Mutations in an antibody Fv modelled against louse RNF180

The starting design is an antibody Fv that sits across a short helix and the neighbouring loops of the E3 ubiquitin-protein ligase RNF180 from lice (Phthiraptera). All structures and binding outcomes here are computational predictions, and none has been measured.

Target sequence: MQVHSVKCRKCRFLLFLHPENTLNNAHAISISQQNINNVLCSTVQEDNLWFLQESNLPSWISDLVDKANWTKGKVHCPNCQSRLGSFDFISGNKCQCGNNLLPPVHIVKCKVDCHVKN

Starting design: VH: EVQLLESGGGLVQPGGSLRLSCAASGLTSPPYAATWVRQAPGKGLEWVSGISSSGGDTYYADSVKGRFTISRDNSKNTLYLQMNSLRAEDTAVYYCAKASLIGGPRWYWGQGTLVTVSS VL: DIQMTQSPSSLSASVGDRVTITCRSSQGISILLAWYQQKPEKAPQSLIYAASLLQSGVPSRFSGSGSGTDFTLTISNLQPEDFATYYCQQYYSYPRTFGGGTKVEIK

Computed backbone of the complex, before any changes:
Amino acid sequence: MQVHSVKCRKCRFLLFLHPENTLNNAHAISISQQNINNVLCSTVQEDNLWFLQESNLPSWISDLVDKANWTKGKVHCPNCQSRLGSFDFISGNKCQCGNNLLPPVHIVKCKVDCHVKN
Amino acid sequence: EVQLLESGGGLVQPGGSLRLSCAASGLTSPPYAATWVRQAPGKGLEWVSGISSSGGDTYYADSVKGRFTISRDNSKNTLYLQMNSLRAEDTAVYYCAKASLIGGPRWYWGQGTLVTVSS
Amino acid sequence: DIQMTQSPSSLSASVGDRVTITCRSSQGISILLAWYQQKPEKAPQSLIYAASLLQSGVPSRFSGSGSGTDFTLTISNLQPEDFATYYCQQYYSYPRTFGGGTKVEIK
Repeated sequence: MQVHSVKCRKCRFLLFLHPENTLNNAHAISISQQNINNVLCSTVQEDNLWFLQESNLPSWISDLVDKANWTKGKVHCPNCQSRLGSFDFISGNKCQCGNNLLPPVHIVKCKVDCHVKN
Repeated sequence: EVQLLESGGGLVQPGGSLRLSCAASGLTSPPYAATWVRQAPGKGLEWVSGISSSGGDTYYADSVKGRFTISRDNSKNTLYLQMNSLRAEDTAVYYCAKASLIGGPRWYWGQGTLVTVSS
Repeated sequence: DIQMTQSPSSLSASVGDRVTITCRSSQGISILLAWYQQKPEKAPQSLIYAASLLQSGVPSRFSGSGSGTDFTLTISNLQPEDFATYYCQQYYSYPRTFGGGTKVEIK
């Protein structure tokens, strides 16, 4: 599945263009590769989320992280302020499998709309 | 491994100007917040200035407000400090530091560049 | 501005000792407190962030605690390489501010 863009469900603001470069599963695998790597480590909660690595934050998220002094906080749509997800750089949360640290930033899938090409 | 290299220090008369630069090498991570910290000879550390990841927000210690300007060029992975109206009390080693969030919040420090302000 | 008061300003201790350095903020800063070590003629190095979380590569004899206004750095089983000056720094608000430093001298 090739997700072309991701928009805020409430206001349709463009959040991610070409999200395969930024959005990952709980094991930090790109969403374009997700169907290969789901077998060993999926939970219902983690299936409801897309994750971002700290090395790949778009500027509108990295500015939120800066304002929270790199601790934890909420991710809000930059246009309408609806809550899209959360970030946490201090708790060290692990995937339910216990093998991986969760990426520090997540977006709740039901808060956004995906546009698939073709 | 991240390495930070400060440059632009030197001897300058009171009222003069200097521009400090801090270049990162061996680093491919995205830009995060950055800061300048100084240390006068024989004294403690003093936070001077900071800048957000995007460069949209800048912050200054009261002792340098209006005289110093922090900036960054993220395409060059370089941090700058423009220092104007220098005074004797600005004499210090100036360190740059950049945040990294990999493995938790962490600051990488340069080795410092000396600024001496004397007549 | 948040003032950081660090004590003692200096101390002397023997190898193997347990030393404690305190840092007090002029107002609440939650856990947003870092500790740095600076050896003579070297740049500072990060030891602890978020009051108690040890940076990667820092020996486990270092520990930090506290929240709100009162914070401590503890060095258990002091080693000769721990001769250095230690600084706390709040990163709760701008401007960031450092404590005055604590010089640890080995007897």

Binder residues carry the prefix H: (heavy chain) or L: (light chain), and target residues have none. Numbering runs sequentially along each chain rather than following an antibody scheme.

In the starting model, CDR-H2 meets the helix, where H:Ser53 hydrogen-bonds to Asp66 and H:Ser54 to Asp63. In CDR-H1, H:Pro30 rests against Ser55 and H:Tyr32 bonds to the backbone of Glu54. CDR-H3 gathers H:Leu101, H:Pro105 and H:Trp107 around Trp70, with H:Leu101 also reaching Phe89 and joining H:Ile102 against Glu54. CDR-L3 holds Asn69 through the backbones of L:Tyr91 and L:Tyr92 and the side chain of L:Arg96, while L:Leu32 contacts Thr71 and L:Leu53 contacts Ile90. Each variant is built on and compared with the best design so far, called the template.

1. The variant H:Ser53Trp + H:Ile102Tyr + L:Tyr91Phe is predicted to destabilize binding. The template's residues at these positions engage Asp66, Glu54 and Asn69, respectively, but the variant cannot be placed reliably on the target, so its contacts are unknown. Replacing a small hydrogen-bonding serine with a bulky indole is a plausible cause, although the three mutations cannot be separated here.

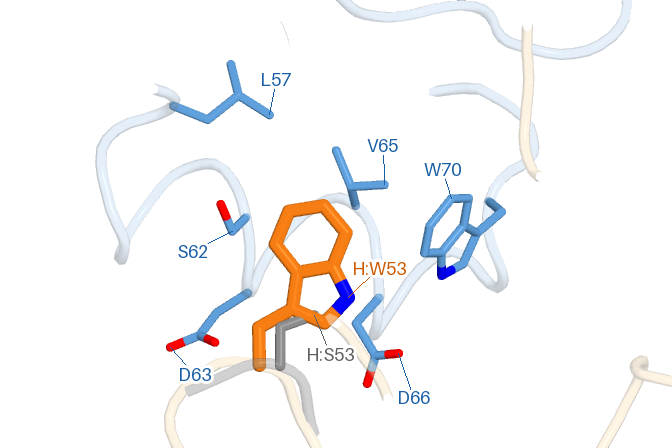
H:Ser53Trp near target residues Ser62, Asp63, Asp66 and Trp70, with the old side chain in gray, the new one in orange and the target's residues in blue. Here and below, any dashes link polar atoms that lie close in one sampled model; the text goes by what most predictions agree on, which may be fewer bonds.

2. With H:Ser52Lys, the binder is expected to bind less tightly. H:Ser52 in CDR-H2 only grazes Asp63 and Asp66, and the lysine variant has no dependable binding geometry. A positive charge might seem suited to these aspartates, but the long side chain may lack room, or be repelled by Lys67.

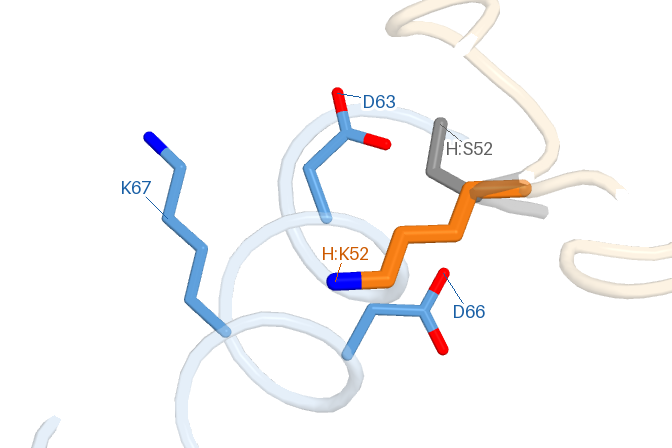
H:Ser52Lys with target residues Asp63, Asp66 and Lys67.

3. H:Gly104Phe + L:Leu53Phe + L:Tyr94Ser leaves a much weaker predicted binder. In the template, H:Gly104 lies just within reach of Phe89, L:Leu53 rests on Ile90, and L:Tyr94 makes no consistent contact. The variant's placement is uncertain. The added rings could crowd the Phe89 and Ile90 patch, and losing glycine could alter the shape of CDR-H3, but neither explanation is tested alone.

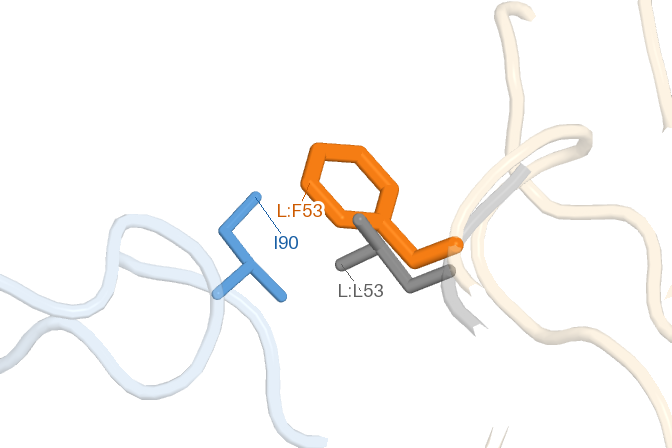
L:Leu53Phe beside target residue Ile90, with the variant overlaid on the template's pose.

4. Carrying H:Tyr32Lys, the binder is predicted to bind about as well as the template, which is retained. The tyrosine's hydrogen bond to the Glu54 backbone disappears, and the lysine only brushes Glu54, Ser55, Leu57 and Ser62. Elsewhere, H:Ser53 gains a contact with Ser59 and a backbone hydrogen bond to Asp63, and H:Asp57 forms a salt bridge with Lys67. These gains may offset the lost bond.

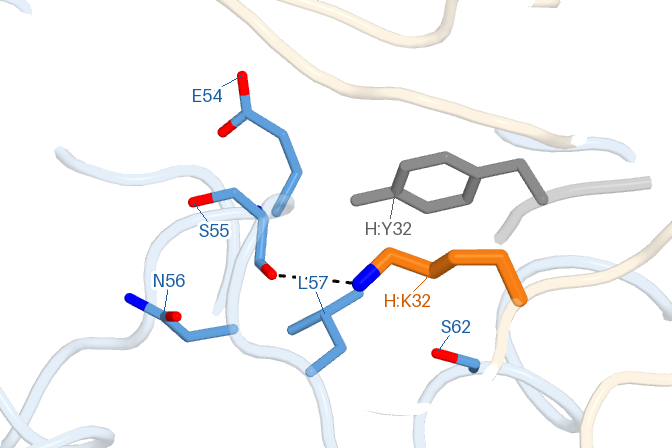
H:Tyr32Lys among target residues Glu54, Ser55, Asn56, Leu57 and Ser62.

5. One would expect H:Ser52Tyr + H:Ser53Asp + L:Tyr94Leu to bind far more weakly than the template. No trustworthy arrangement of the complex emerges. The CDR-H2 mutations put a large ring and a negative charge where two serines face Asp63 and Asp66, so crowding and charge repulsion are both plausible. L:Tyr94 has no steady contact to lose, though an indirect effect cannot be excluded.

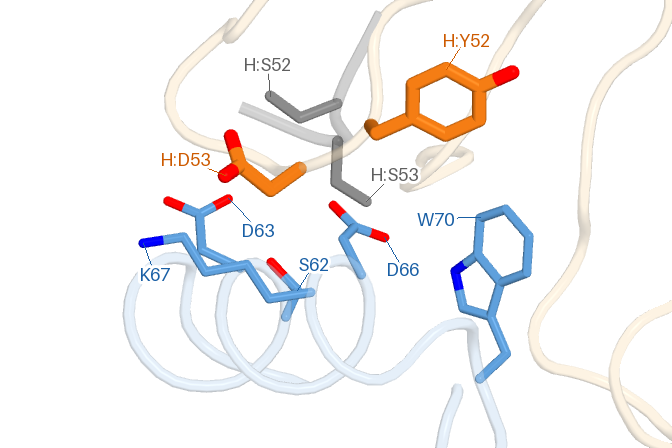
H:Ser53Asp and H:Ser52Tyr near target residues Ser62, Asp63, Asp66, Lys67 and Trp70, with the variant overlaid on the template's pose.

6. Applied to this binder, H:Ser53Asn + H:Leu101Gly + H:Pro105Phe is predicted to be detrimental to binding. The mutations replace the serine bonded to Asp66, remove the leucine side chain that spans Glu54, Trp70 and Phe89, and exchange the compact proline against Trp70 for a large ring. Any of these could be responsible, and the modelled complex is too uncertain to distinguish them.

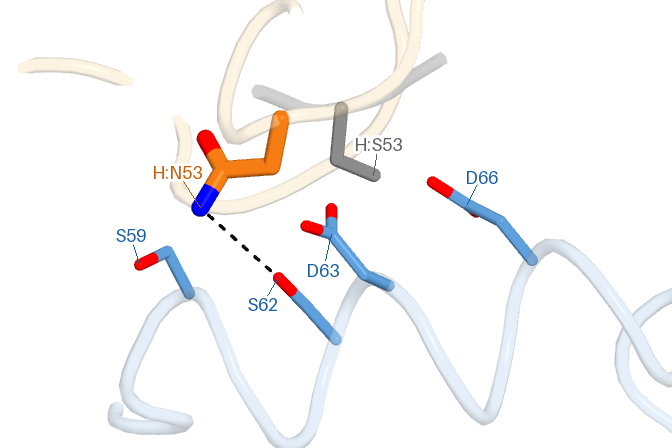
H:Ser53Asn with target residues Ser59, Ser62, Asp63 and Asp66.

7. The variant L:Tyr91Phe is computed to be roughly neutral for binding and is not carried forward. The ring still lies against Asn69, but the backbone hydrogen bonds from this position and L:Tyr92 to Asn69 are lost, as is the contact between L:Leu32 and Thr71. In exchange, L:Tyr49 bonds to the Asn69 backbone and H:Pro105 meets Phe89. The tyrosine hydroxyl appears dispensable, which suggests that the loss in variant 1 owes more to its heavy-chain mutations.

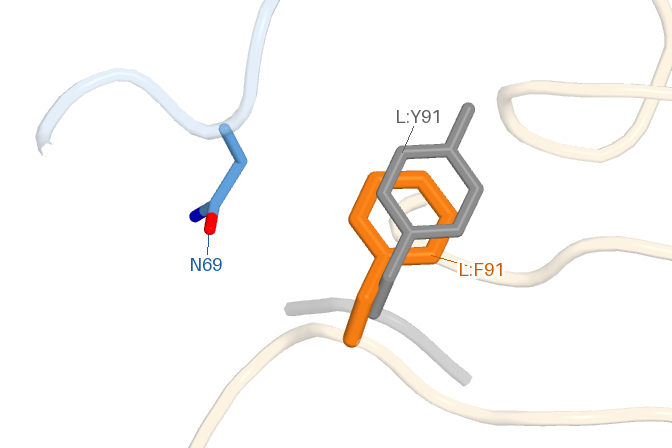
L:Tyr91Phe beside target residue Asn69.

8. With H:Tyr32Arg + H:Ser53His + L:Tyr91Phe, the binder is expected to bind less tightly. The original residues hydrogen-bond to Glu54, Asp66 and Asn69, respectively, and the variant gives no reliable model from which to read new contacts. Since L:Tyr91Phe is about neutral alone, suspicion falls on the heavy-chain pair, without singling out either mutation.

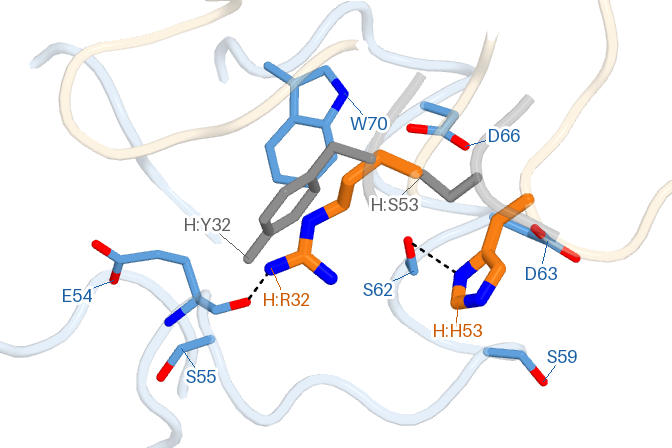
H:Tyr32Arg and H:Ser53His with target residues including Glu54, Ser62, Asp63 and Asp66.

9. H:Ser53Phe leaves a weaker predicted binder. Serine bonds to Asp66 through both backbone and side chain, whereas the phenylalanine variant does not settle into a credible position. Here a mutation at this site is enough by itself to cause a loss. A large nonpolar ring probably suits the acidic helix face poorly, since it takes up more room and offers the carboxylate no hydrogen bond.

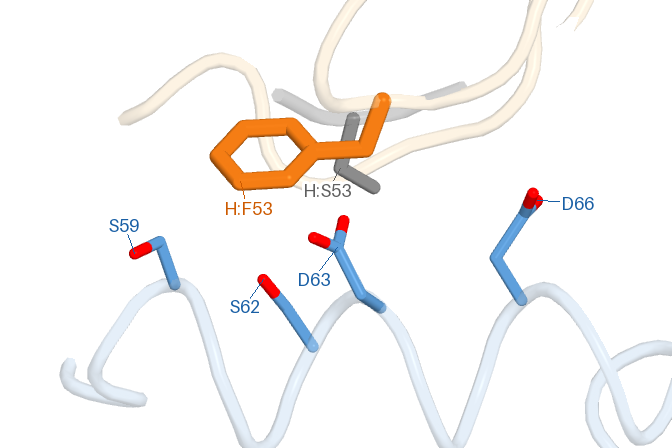
H:Ser53Phe with target residues Ser59, Ser62, Asp63 and Asp66.

10. Carrying H:Ala99Leu + H:Ile102Phe + L:Leu53Ile, the binder is predicted to be much stronger than the template, and all three mutations are carried forward. H:Ala99 has no steady target contact, but the longer leucine reaches Trp70 and adds to the nonpolar CDR-H3 cluster around it. H:Phe102 lies against Glu54 as the isoleucine does, and L:Ile53 touches Ile90 more lightly than the leucine. Fuller burial of Trp70 is an attractive explanation, but no variant isolates it.

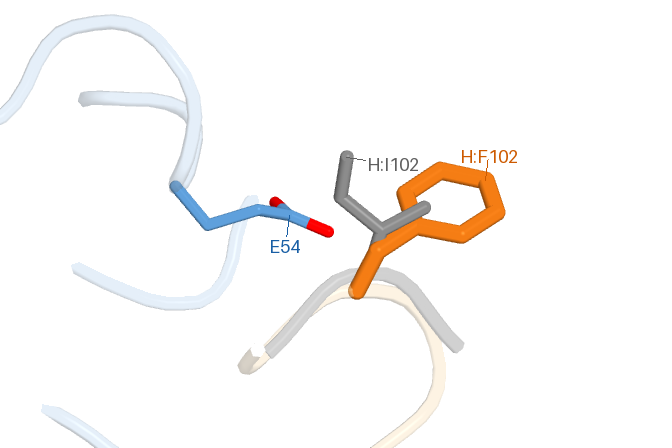
H:Ile102Phe beside target residue Glu54.

11. One would expect H:Asp57Ser + H:Phe102Leu + L:Tyr91Phe to bind about as tightly as the new template, which stays in place. Serine gives up the aspartate's marginal contact with Lys67, while H:Leu102 preserves the packing against Glu54. L:Phe91 keeps its packing and backbone bond with Asn69 but loses the contact that the template's tyrosine makes with Trp70. L:Tyr49 again gains a hydrogen bond to Asn69 as L:Tyr92 loses one, and H:Ser29 and H:Leu101 pick up contacts with Ser55 and Glu54, respectively. An aromatic ring at H:102 thus seems unnecessary, unless the other changes mask its loss.

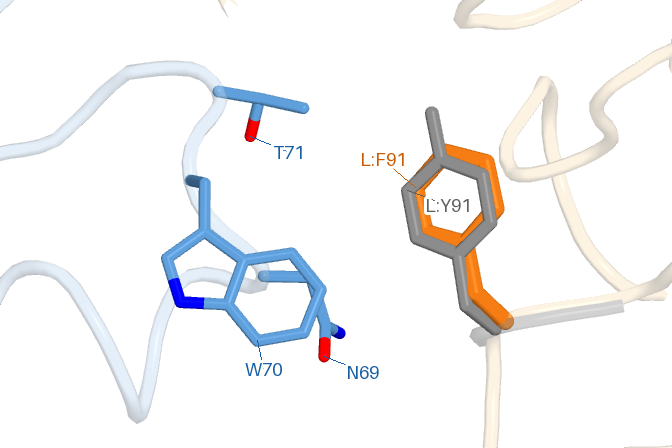
L:Tyr91Phe with target residues Asn69, Trp70 and Thr71.

12. Applied to this binder, H:Tyr32Arg is predicted to benefit binding, and the variant becomes the template. The tyrosine bonds to the Glu54 backbone and, in this background, leans on Leu57 and Ser62. Arginine keeps the Glu54 bond and trades that packing for a hydrogen bond to Ser62, while H:Leu101 gains contact with Glu54. Its long side chain and branched guanidinium group seem able to link the loop and the helix. Charge alone is an unlikely explanation, since lysine brings no gain in variant 4, albeit on an earlier template. The result also points toward H:Ser53His as the liability in variant 8.

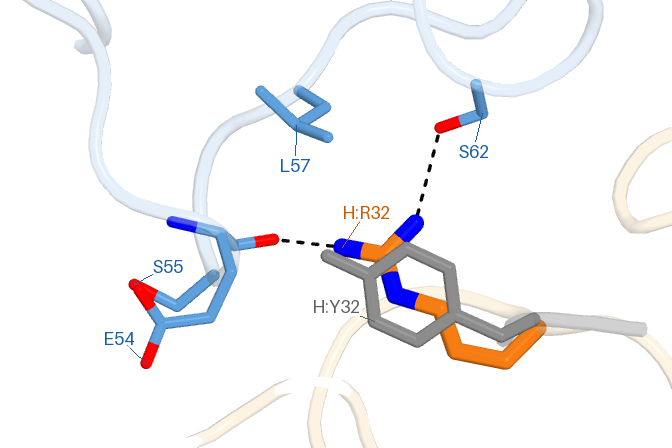
H:Tyr32Arg with target residues Glu54, Ser55, Leu57 and Ser62.

13. The variant H:Arg32Asn is predicted to destabilize binding, so arginine stays. The hydrogen bonds to the Glu54 backbone and Ser62 both vanish, leaving only a faint contact with Ser62. Asparagine can donate hydrogen bonds, but it is probably too short to reach these partners.

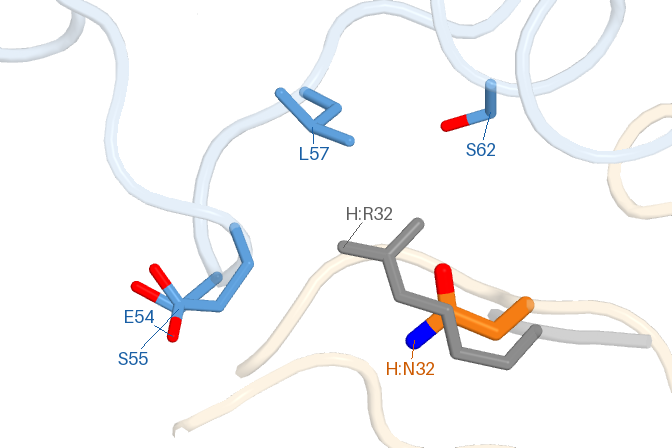
H:Arg32Asn with target residues Glu54, Ser55, Leu57 and Ser62.

14. With H:Ser53Ala, the binder is expected to bind less tightly, and the serine is kept. Alanine preserves the backbone hydrogen bond to Asp66 but cannot make the side-chain bond, and a new backbone bond from H:Ser54 to Asp63 does not make up the difference. Because alanine adds no bulk, the result suggests that the serine hydroxyl itself matters.

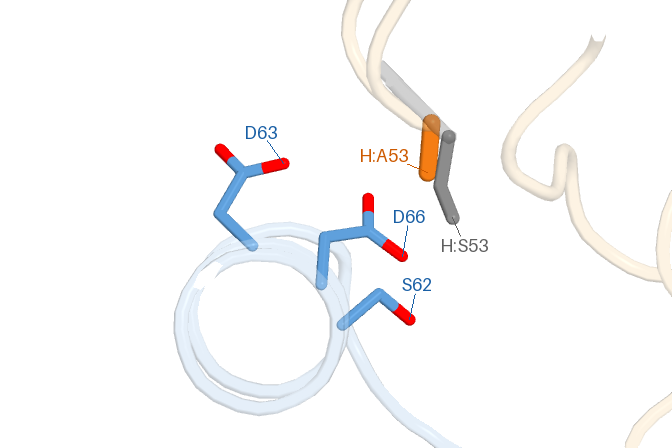
H:Ser53Ala with target residues Ser62, Asp63 and Asp66.

The best design overall is variant 12, which differs from the start by H:Tyr32Arg + H:Ala99Leu + H:Ile102Phe + L:Leu53Ile. It is predicted to bind far better than the starting design, although confidence in its modelled interface is only moderate.

Final design: VH: EVQLLESGGGLVQPGGSLRLSCAASGLTSPPRAATWVRQAPGKGLEWVSGISSSGGDTYYADSVKGRFTISRDNSKNTLYLQMNSLRAEDTAVYYCAKLSLFGGPRWYWGQGTLVTVSS VL: DIQMTQSPSSLSASVGDRVTITCRSSQGISILLAWYQQKPEKAPQSLIYAASILQSGVPSRFSGSGSGTDFTLTISNLQPEDFATYYCQQYYSYPRTFGGGTKVEIK

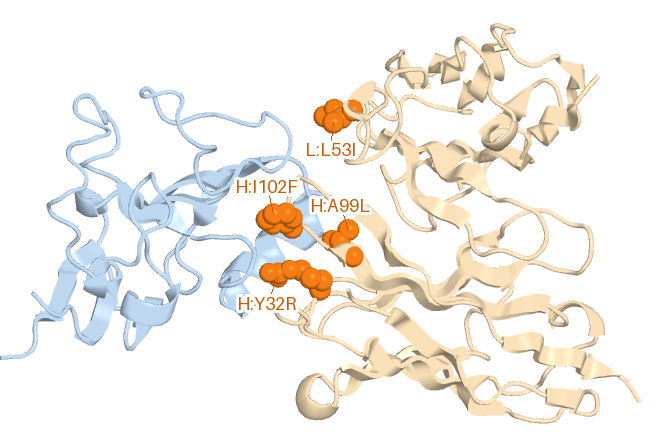
The whole final complex, with the target in pale blue, the binder in pale orange and the side chains that differ from the start as orange spheres.

Against this target, the predictions favor a nonpolar cradle for Trp70 flanked by well-placed hydrogen bonds. H:Ala33, H:Leu99, H:Leu101, H:Pro105, H:Trp107 and L:Tyr91 form the cradle. Beside it, H:102 accommodates phenylalanine or leucine against Glu54, and L:Tyr49 and L:Ile53 cover Ile90. The acidic helix face favors small hydroxyl side chains, with H:Ser53 bonded to Asp66 and H:Ser54 to Asp63. At H:32, the preferred residue is arginine, a long donor that reaches both the Glu54 backbone and Ser62. CDR-L3 holds Asn69 through its backbone and L:Arg96, with either tyrosine or phenylalanine tolerated at L:91.

The predictions argue most consistently against replacing H:Ser53, since every variant that does so fares worse. They also disfavor lysine at H:52 and shortening H:32 to asparagine. Large rings at H:52, H:104, H:105 or L:53, and glycine at H:101, call for caution, although they appear only in combinations and their individual effects remain unresolved.